# A nanobody against an alpha/beta hydrolase fold protein

The target was an alpha/beta hydrolase fold protein from Mycolicibacterium smegmatis.

Target sequence: MLLPHDESGTGPTVVLLHARPTDRRMWREHLPLLAAAGHRAIALDLPGYGDAVLPEGHDTTPADDVFATLDALDVDRFTLVGNSLGALVGLQTAVAAPARVDGLLSIGTGATINLLLSN

Starting nanobody, numbered sequentially along the chain: QVKLEESGGGLVQAGRSLRLSCAASEHLSGYNVMGWFRQAPGKERESVAVIFLEDDSTSYADSVKGRFTISRDNAKKTLYLQMNSLKPEDTAVYYCAAFNVDDDELLSWGQGTQVTVSS

Here is the predicted structure of the unmutated complex.
Amino acid sequence: MLLPHDESGTGPTVVLLHARPTDRRMWREHLPLLAAAGHRAIALDLPGYGDAVLPEGHDTTPADDVFATLDALDVDRFTLVGNSLGALVGLQTAVAAPARVDGLLSIGTGATINLLLSN
Amino acid sequence: QVKLEESGGGLVQAGRSLRLSCAASEHLSGYNVMGWFRQAPGKERESVAVIFLEDDSTSYADSVKGRFTISRDNAKKTLYLQMNSLKPEDTAVYYCAAFNVDDDELLSWGQGTQVTVSS
Repeated sequence: MLLPHDESGTGPTVVLLHARPTDRRMWREHLPLLAAAGHRAIALDLPGYGDAVLPEGHDTTPADDVFATLDALDVDRFTLVGNSLGALVGLQTAVAAPARVDGLLSIGTGATINLLLSN
Repeated sequence: QVKLEESGGGLVQAGRSLRLSCAASEHLSGYNVMGWFRQAPGKERESVAVIFLEDDSTSYADSVKGRFTISRDNAKKTLYLQMNSLKPEDTAVYYCAAFNVDDDELLSWGQGTQVTVSS
């Protein structure tokens, strides 16, 4: 499915993935900050959250839906930023297509994890 | 920090199978992901498979989908990687990891186990 999203800015893409039970709007204050820092910031609603109402017969993974949405937005390479559920979906995405994911970061806890670029 | 110990590596002919094991020294309280990673000579470490400890959902690298299966036995605190239809390009040191995507202080690596696939 294509996921509802908010977008701000231009430059290298940062994709923001929310925690349970929130939606993309948890990132509302982050979008303009990332845009001011020279990034294209995209906040997604994960399947079943916010405006992402699950269609009948939905059989794709959250990562599949993230890829479908980013492909539709003409995004090839991106950095993933997630919190809790969003970090887990971000990891699922990064494992499936590491060549497209420049990094995976957890935010909102003060910790940062980059699981893809090195040990 | 949990201690992780891999076993089950070795030299095998292409088309054969191996099963890797990763024993954890203690309960995985506070961890939310386990996974297998590999590093071939002269290449960067790459993700092979991960399992999410909340619901046992999995993600696989495209290069191993349909051939490798990640699983775990919570009672034995053991992670497995069943590697079927092995190819020479699967030759690498395989590492077990346990981590929490929201806490970078919770990341442990095993010492690695060598897998060598000959044609």

All structures and binding changes described here were computed, not measured.

## The CDR3 loop and the flank of CDR2

The first trial was V101T, in CDR3, where valine lay against target A87 and L88 and made a backbone hydrogen bond to target S106. Against the incumbent, the starting design, predicted binding was far weaker. No reliable pose emerged. Threonine is close to valine in shape, so the likely cost was a hydroxyl on a nonpolar surface.

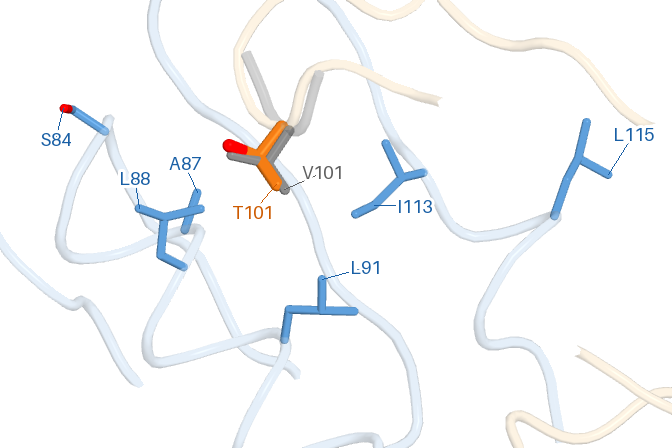
V101T near target A87, L88 and L91, with the old side chain gray, the new one orange and target residues blue. Each close-up shows one of several predicted models, with close polar atoms joined by dashes; the text follows the consensus of the predictions, so the two can differ.

S59I replaced a CDR2 serine that touched target Q92 and V95 and hydrogen-bonded to the Q92 backbone. The mutation was a predicted loss for binding. The variant could not be placed with confidence, but isoleucine has no hydroxyl and presumably forfeited that bond.

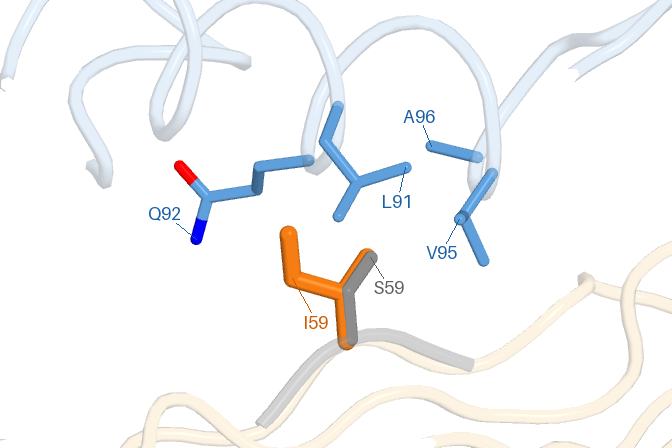
S59I, laid onto the earlier pose, near target Q92, V95 and A96.

D103G removed a CDR3 side chain that had no lasting contact with the target. In short, the prediction was much worse binding. The pose was uncertain, and contacts did not explain the result; glycine may have made the loop too flexible.

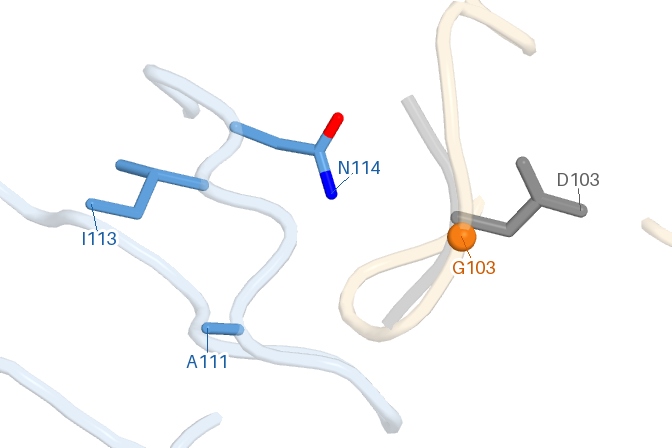
D103G near target A111, I113 and N114.

N100P altered another CDR3 residue without a regular target partner. Following the mutation, the modelled complex showed severely impaired binding. No dependable pose was found. Proline restricts the backbone and lacks an amide hydrogen, which could have distorted the loop beside binder V101.

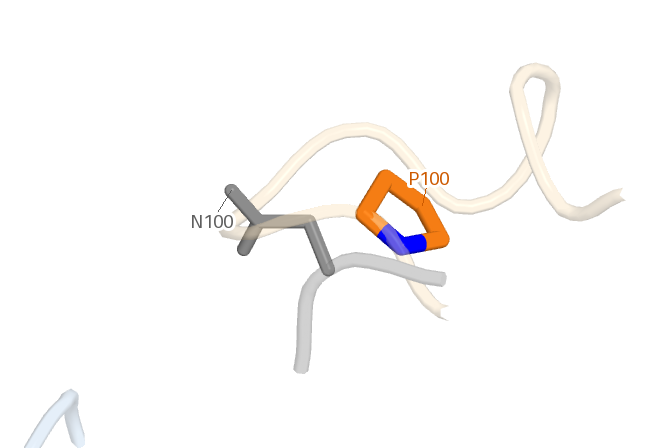
N100P, laid onto the earlier pose, with no target residue near enough to draw.

D102T changed a CDR3 aspartate that hydrogen-bonded to target S106 and the target S84 backbone, while its own backbone bonded to target T109. Compared with the incumbent, computed binding was far weaker. The new contacts were unresolved. A neutral, branched side chain probably could not reproduce the carboxylate's hydrogen bonding.

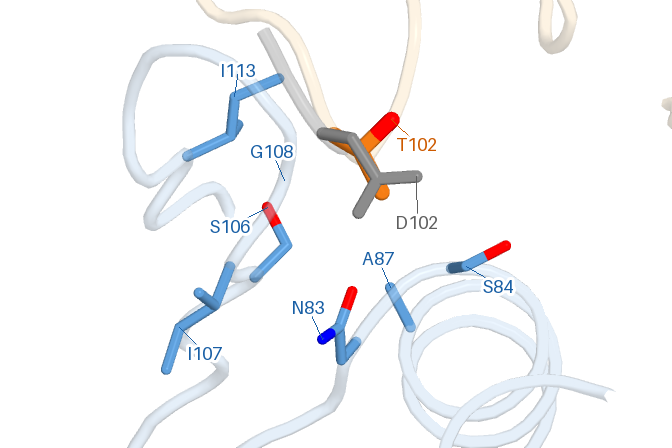
D102T near target S84, A87 and S106.

V101A shortened the valine resting on target A87 and L88. This was a large predicted loss for binding, and it left the pose in doubt. Together with V101T, it suggested that the site needed both bulk and nonpolar character.

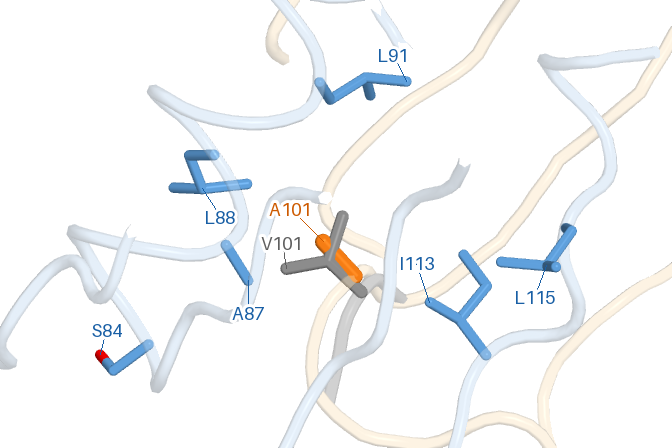
V101A near target A87, L88 and L91.

T58I replaced a CDR2 threonine that only grazed target Q92. The short version was much better expected binding, and the variant became the incumbent. Isoleucine still only brushed Q92, but elsewhere binder F37 and F99 settled against target L117, and binder R45 hydrogen-bonded to its backbone. Binder D102 lost its bond to target S106. The benefit therefore seemed indirect, perhaps a better seating of the nanobody around L117.

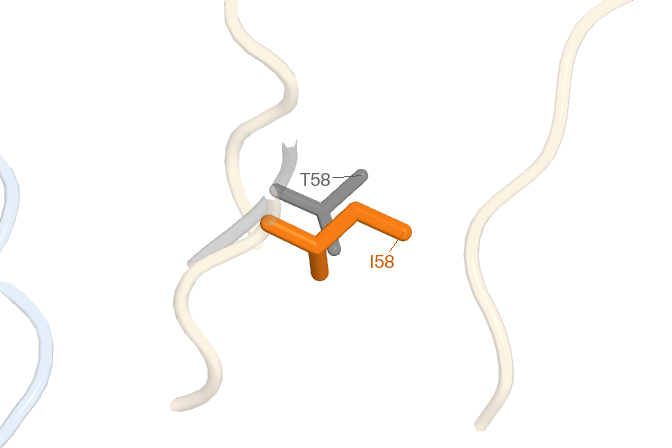
T58I, with no target residue near enough to draw.

## CDR3 and CDR1 along the target's tail and helix

D104E lengthened a CDR3 aspartate that, in the new incumbent, rested on target I113. Following the mutation, the complex showed greatly impaired predicted binding. Glutamate lay against target A111 instead. Binder F37 moved to target L116 and binder D102 bonded to target S106 and T109, but the newly acquired L117 contacts disappeared. Since the charge was unchanged, the extra length probably upset the fit along the target's C-terminal tail.

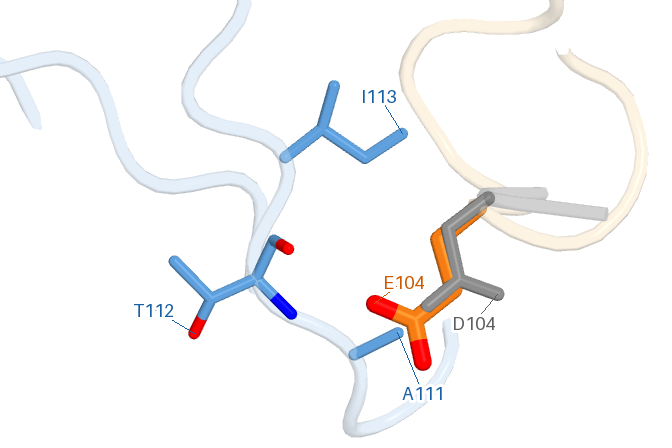
D104E near target A111, T112 and I113.

D104L put a nonpolar side chain in place of the same aspartate beside target I113. Relative to the incumbent, modelled binding was far weaker, with no trustworthy pose. Although leucine might seem a natural partner for isoleucine, aspartate may have been needed to shape the loop.

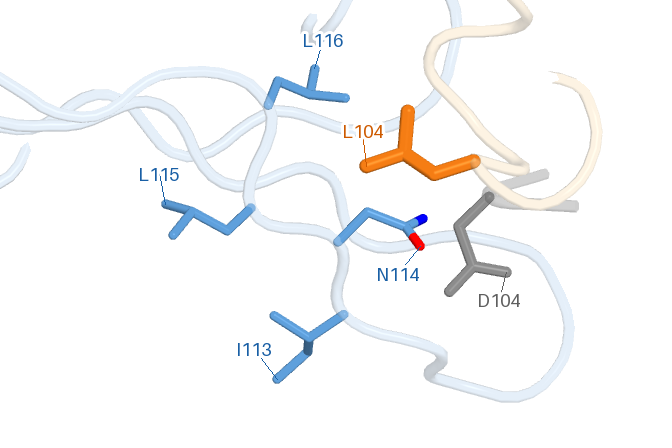
D104L near target I113, N114 and L115.

V33M enlarged a CDR1 valine that sat against target L91. It was a heavy loss for computed binding. Methionine reached both target L88 and L91, and binder S57 and D62 gained hydrogen bonds to target Q92 and A96, respectively. However, binder F52 left target L91 and Q92, and binder E54 lost its salt bridge to target R20. The longer chain probably crowded CDR2.

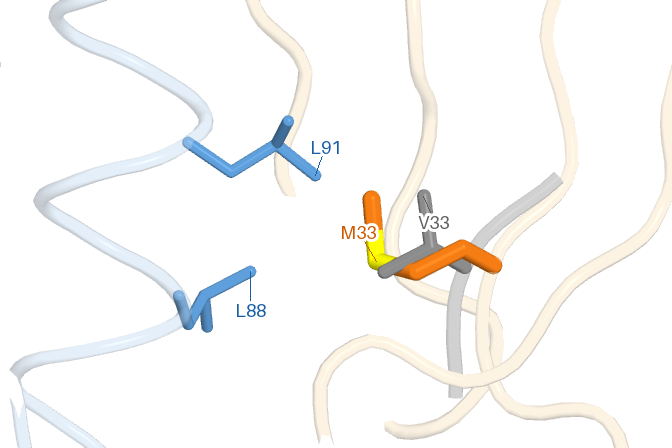
V33M near target L88 and L91.

D104S tried a small, neutral residue in place of the aspartate on target I113. In brief, much worse binding was predicted. The pose shifted, serine met target A111, and binder F37, R45 and F99 let go of target L117. Longer, nonpolar and smaller replacements had all fared poorly, suggesting that aspartate's size and charge mattered together.

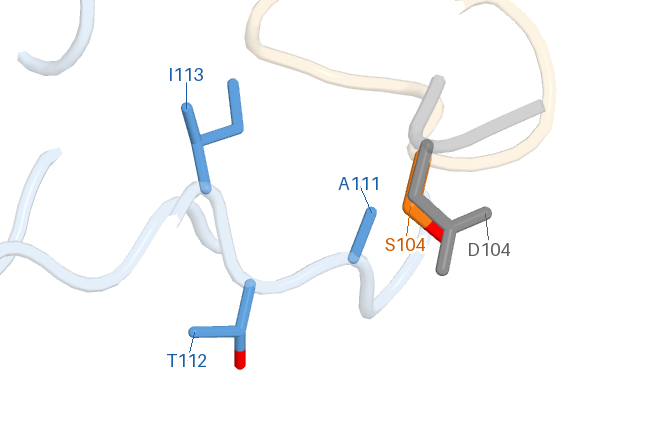
D104S near target A111, T112 and I113.

V33N exchanged the valine on target L91 for a polar amide. After this mutation, the modelled complex showed sharply impaired binding. In a shifted pose, asparagine only skimmed target L88 and L91. Some contacts formed elsewhere, but binder F52 lost target L91, and binder F37 and R45 lost target L117. With V33M, this pointed to a need for a compact hydrophobic residue.

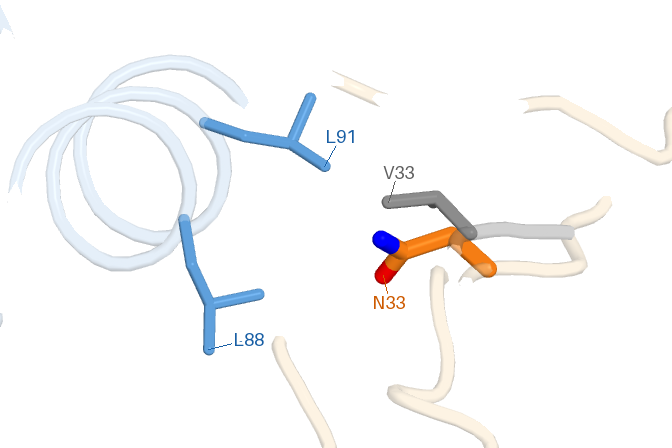
V33N near target L88 and L91.

L107V trimmed a CDR3 leucine that touched target L117. Against the incumbent, expected binding was far weaker. Valine found no stable partner, and binder F37, R45 and F99 also lost L117, although binder D102 regained its bond to target S106. Leucine's reach may have held the whole cluster together.

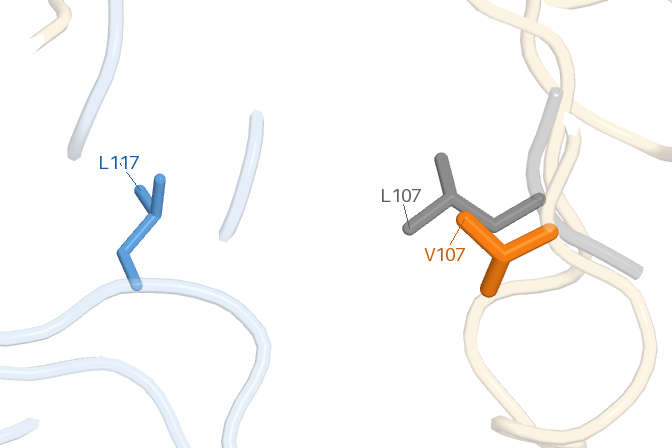
L107V near target L117.

## CDR2 and CDR3 around target S84 and the adjoining helix

D102G removed the CDR3 side chain that hydrogen-bonded to the target S84 backbone. The mutation was a major predicted loss for binding. No clear pose remained, plausibly because glycine both gave up a polar anchor and loosened the loop.

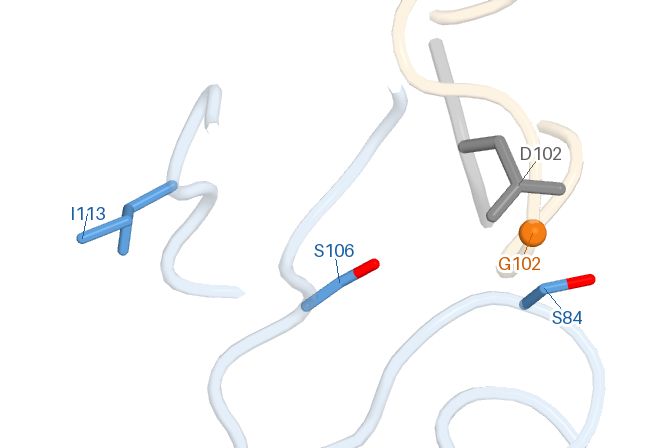
D102G near target S84, S106 and I113.

F52L replaced a CDR2 aromatic ring lying across target L88, L91 and Q92. Put briefly, the prediction was much better binding, and F52L joined T58I in the incumbent. Leucine kept L88 and Q92, while binder V50 took up L91 and binder S57 hydrogen-bonded to Q92. The smaller hydrophobic side chain probably let its neighbours approach the helix more closely.

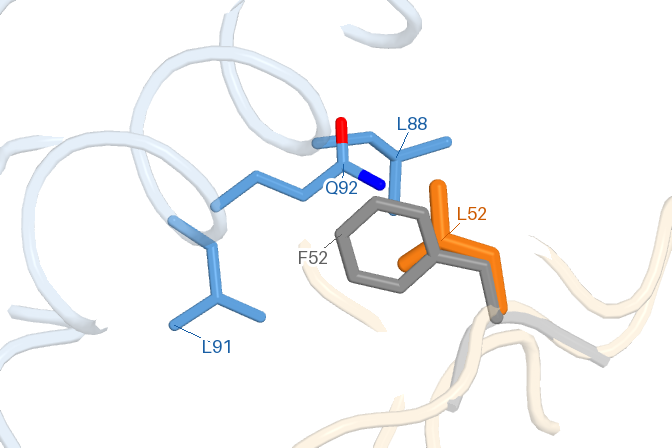
F52L near target L88, L91 and Q92.

D102S shortened the aspartate, which now lay against target S84 as well as bonding to its backbone. Following the mutation, the complex showed badly impaired computed binding, and its geometry was uncertain. Serine can form hydrogen bonds, but apparently lacked the necessary reach or charge.

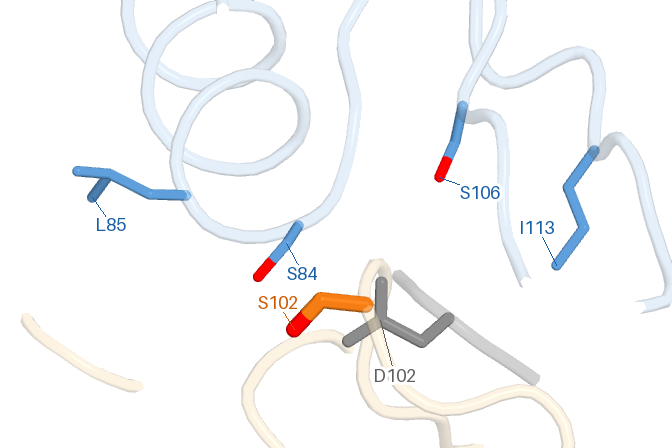
D102S near target S84, L85 and S106.

S59I was tried again on the present incumbent, where serine still touched target Q92 and V95 and bonded to the Q92 backbone. Compared with that design, predicted binding was far weaker. Isoleucine contacted target L91, V95, L115 and L117, but in a different pose. Both trials at this position suggested that the small hydroxyl side chain helped to locate CDR2 on the helix.

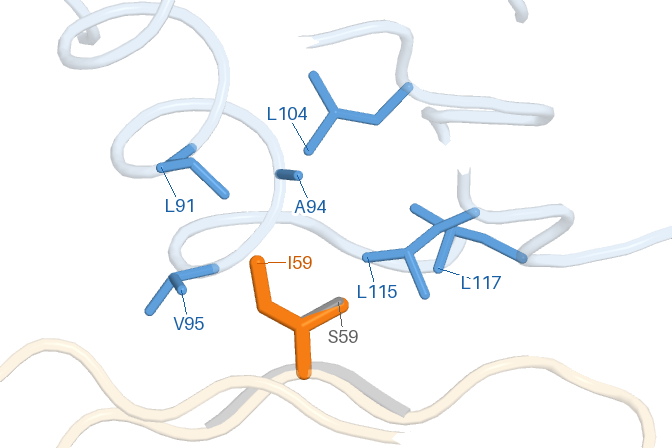
S59I, with the old binder laid onto the new pose, near target L91, V95, L115 and L117.

D102Y substituted a large aromatic residue for the aspartate at target S84. It was a steep loss for modelled binding. Tyrosine lay against target S84 and A87, and its backbone bonded to target T109, but the pose shifted. Binder F37 slid from target L117 to L115, and binder L52 and S57 lost target Q92. Like the other replacements here, tyrosine probably could not stand in for the carboxylate.

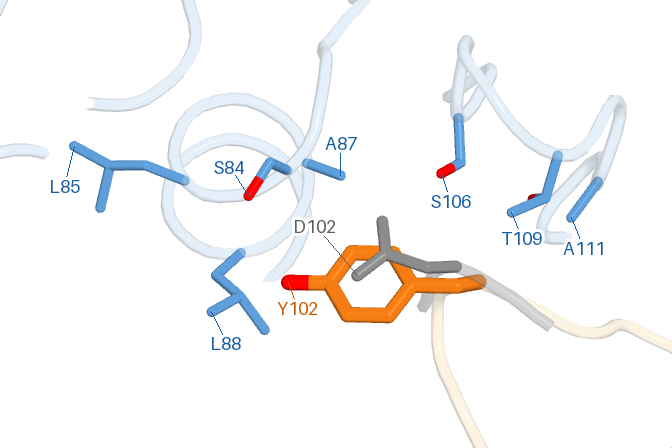
D102Y near target S84, A87 and T109.

## The interface as a whole

The best design carried T58I and F52L. It was predicted to bind far better than the start, and its interface was modelled with confidence.

Final sequence: QVKLEESGGGLVQAGRSLRLSCAASEHLSGYNVMGWFRQAPGKERESVAVILLEDDSISYADSVKGRFTISRDNAKKTLYLQMNSLKPEDTAVYYCAAFNVDDDELLSWGQGTQVTVSS

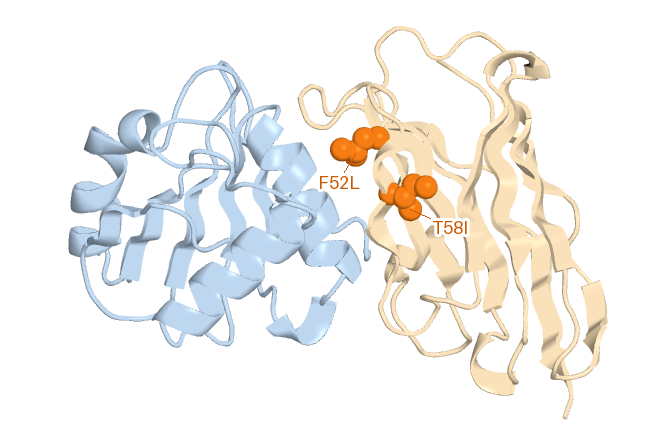
The final complex, with the target pale blue, the binder pale orange and the side chains changed by T58I and F52L as orange spheres.

On the target helix from A87 to V95, the predictions favored modest aliphatic side chains: binder V33, V50, L52 and V101. Around target L117, they favored a hydrophobic cluster of binder F37, F99, L107 and W109. Isoleucine was preferred to threonine at binder position 58, although it hardly met the target.

The favored polar contacts joined binder S57 and S59 to target Q92, binder E54 to target R20, and binder D102 to the target S84 backbone. In CDR3, aspartate outperformed every alternative tried at 102 and 104.

The predictions argued against polar residues at binder positions 33 and 101, extra length at 33, shorter side chains at 101 and 107, isoleucine at 59, proline at 100 and glycine at 103. They also disfavored extra local contact when it came at the expense of the fit on the helix or around target L117.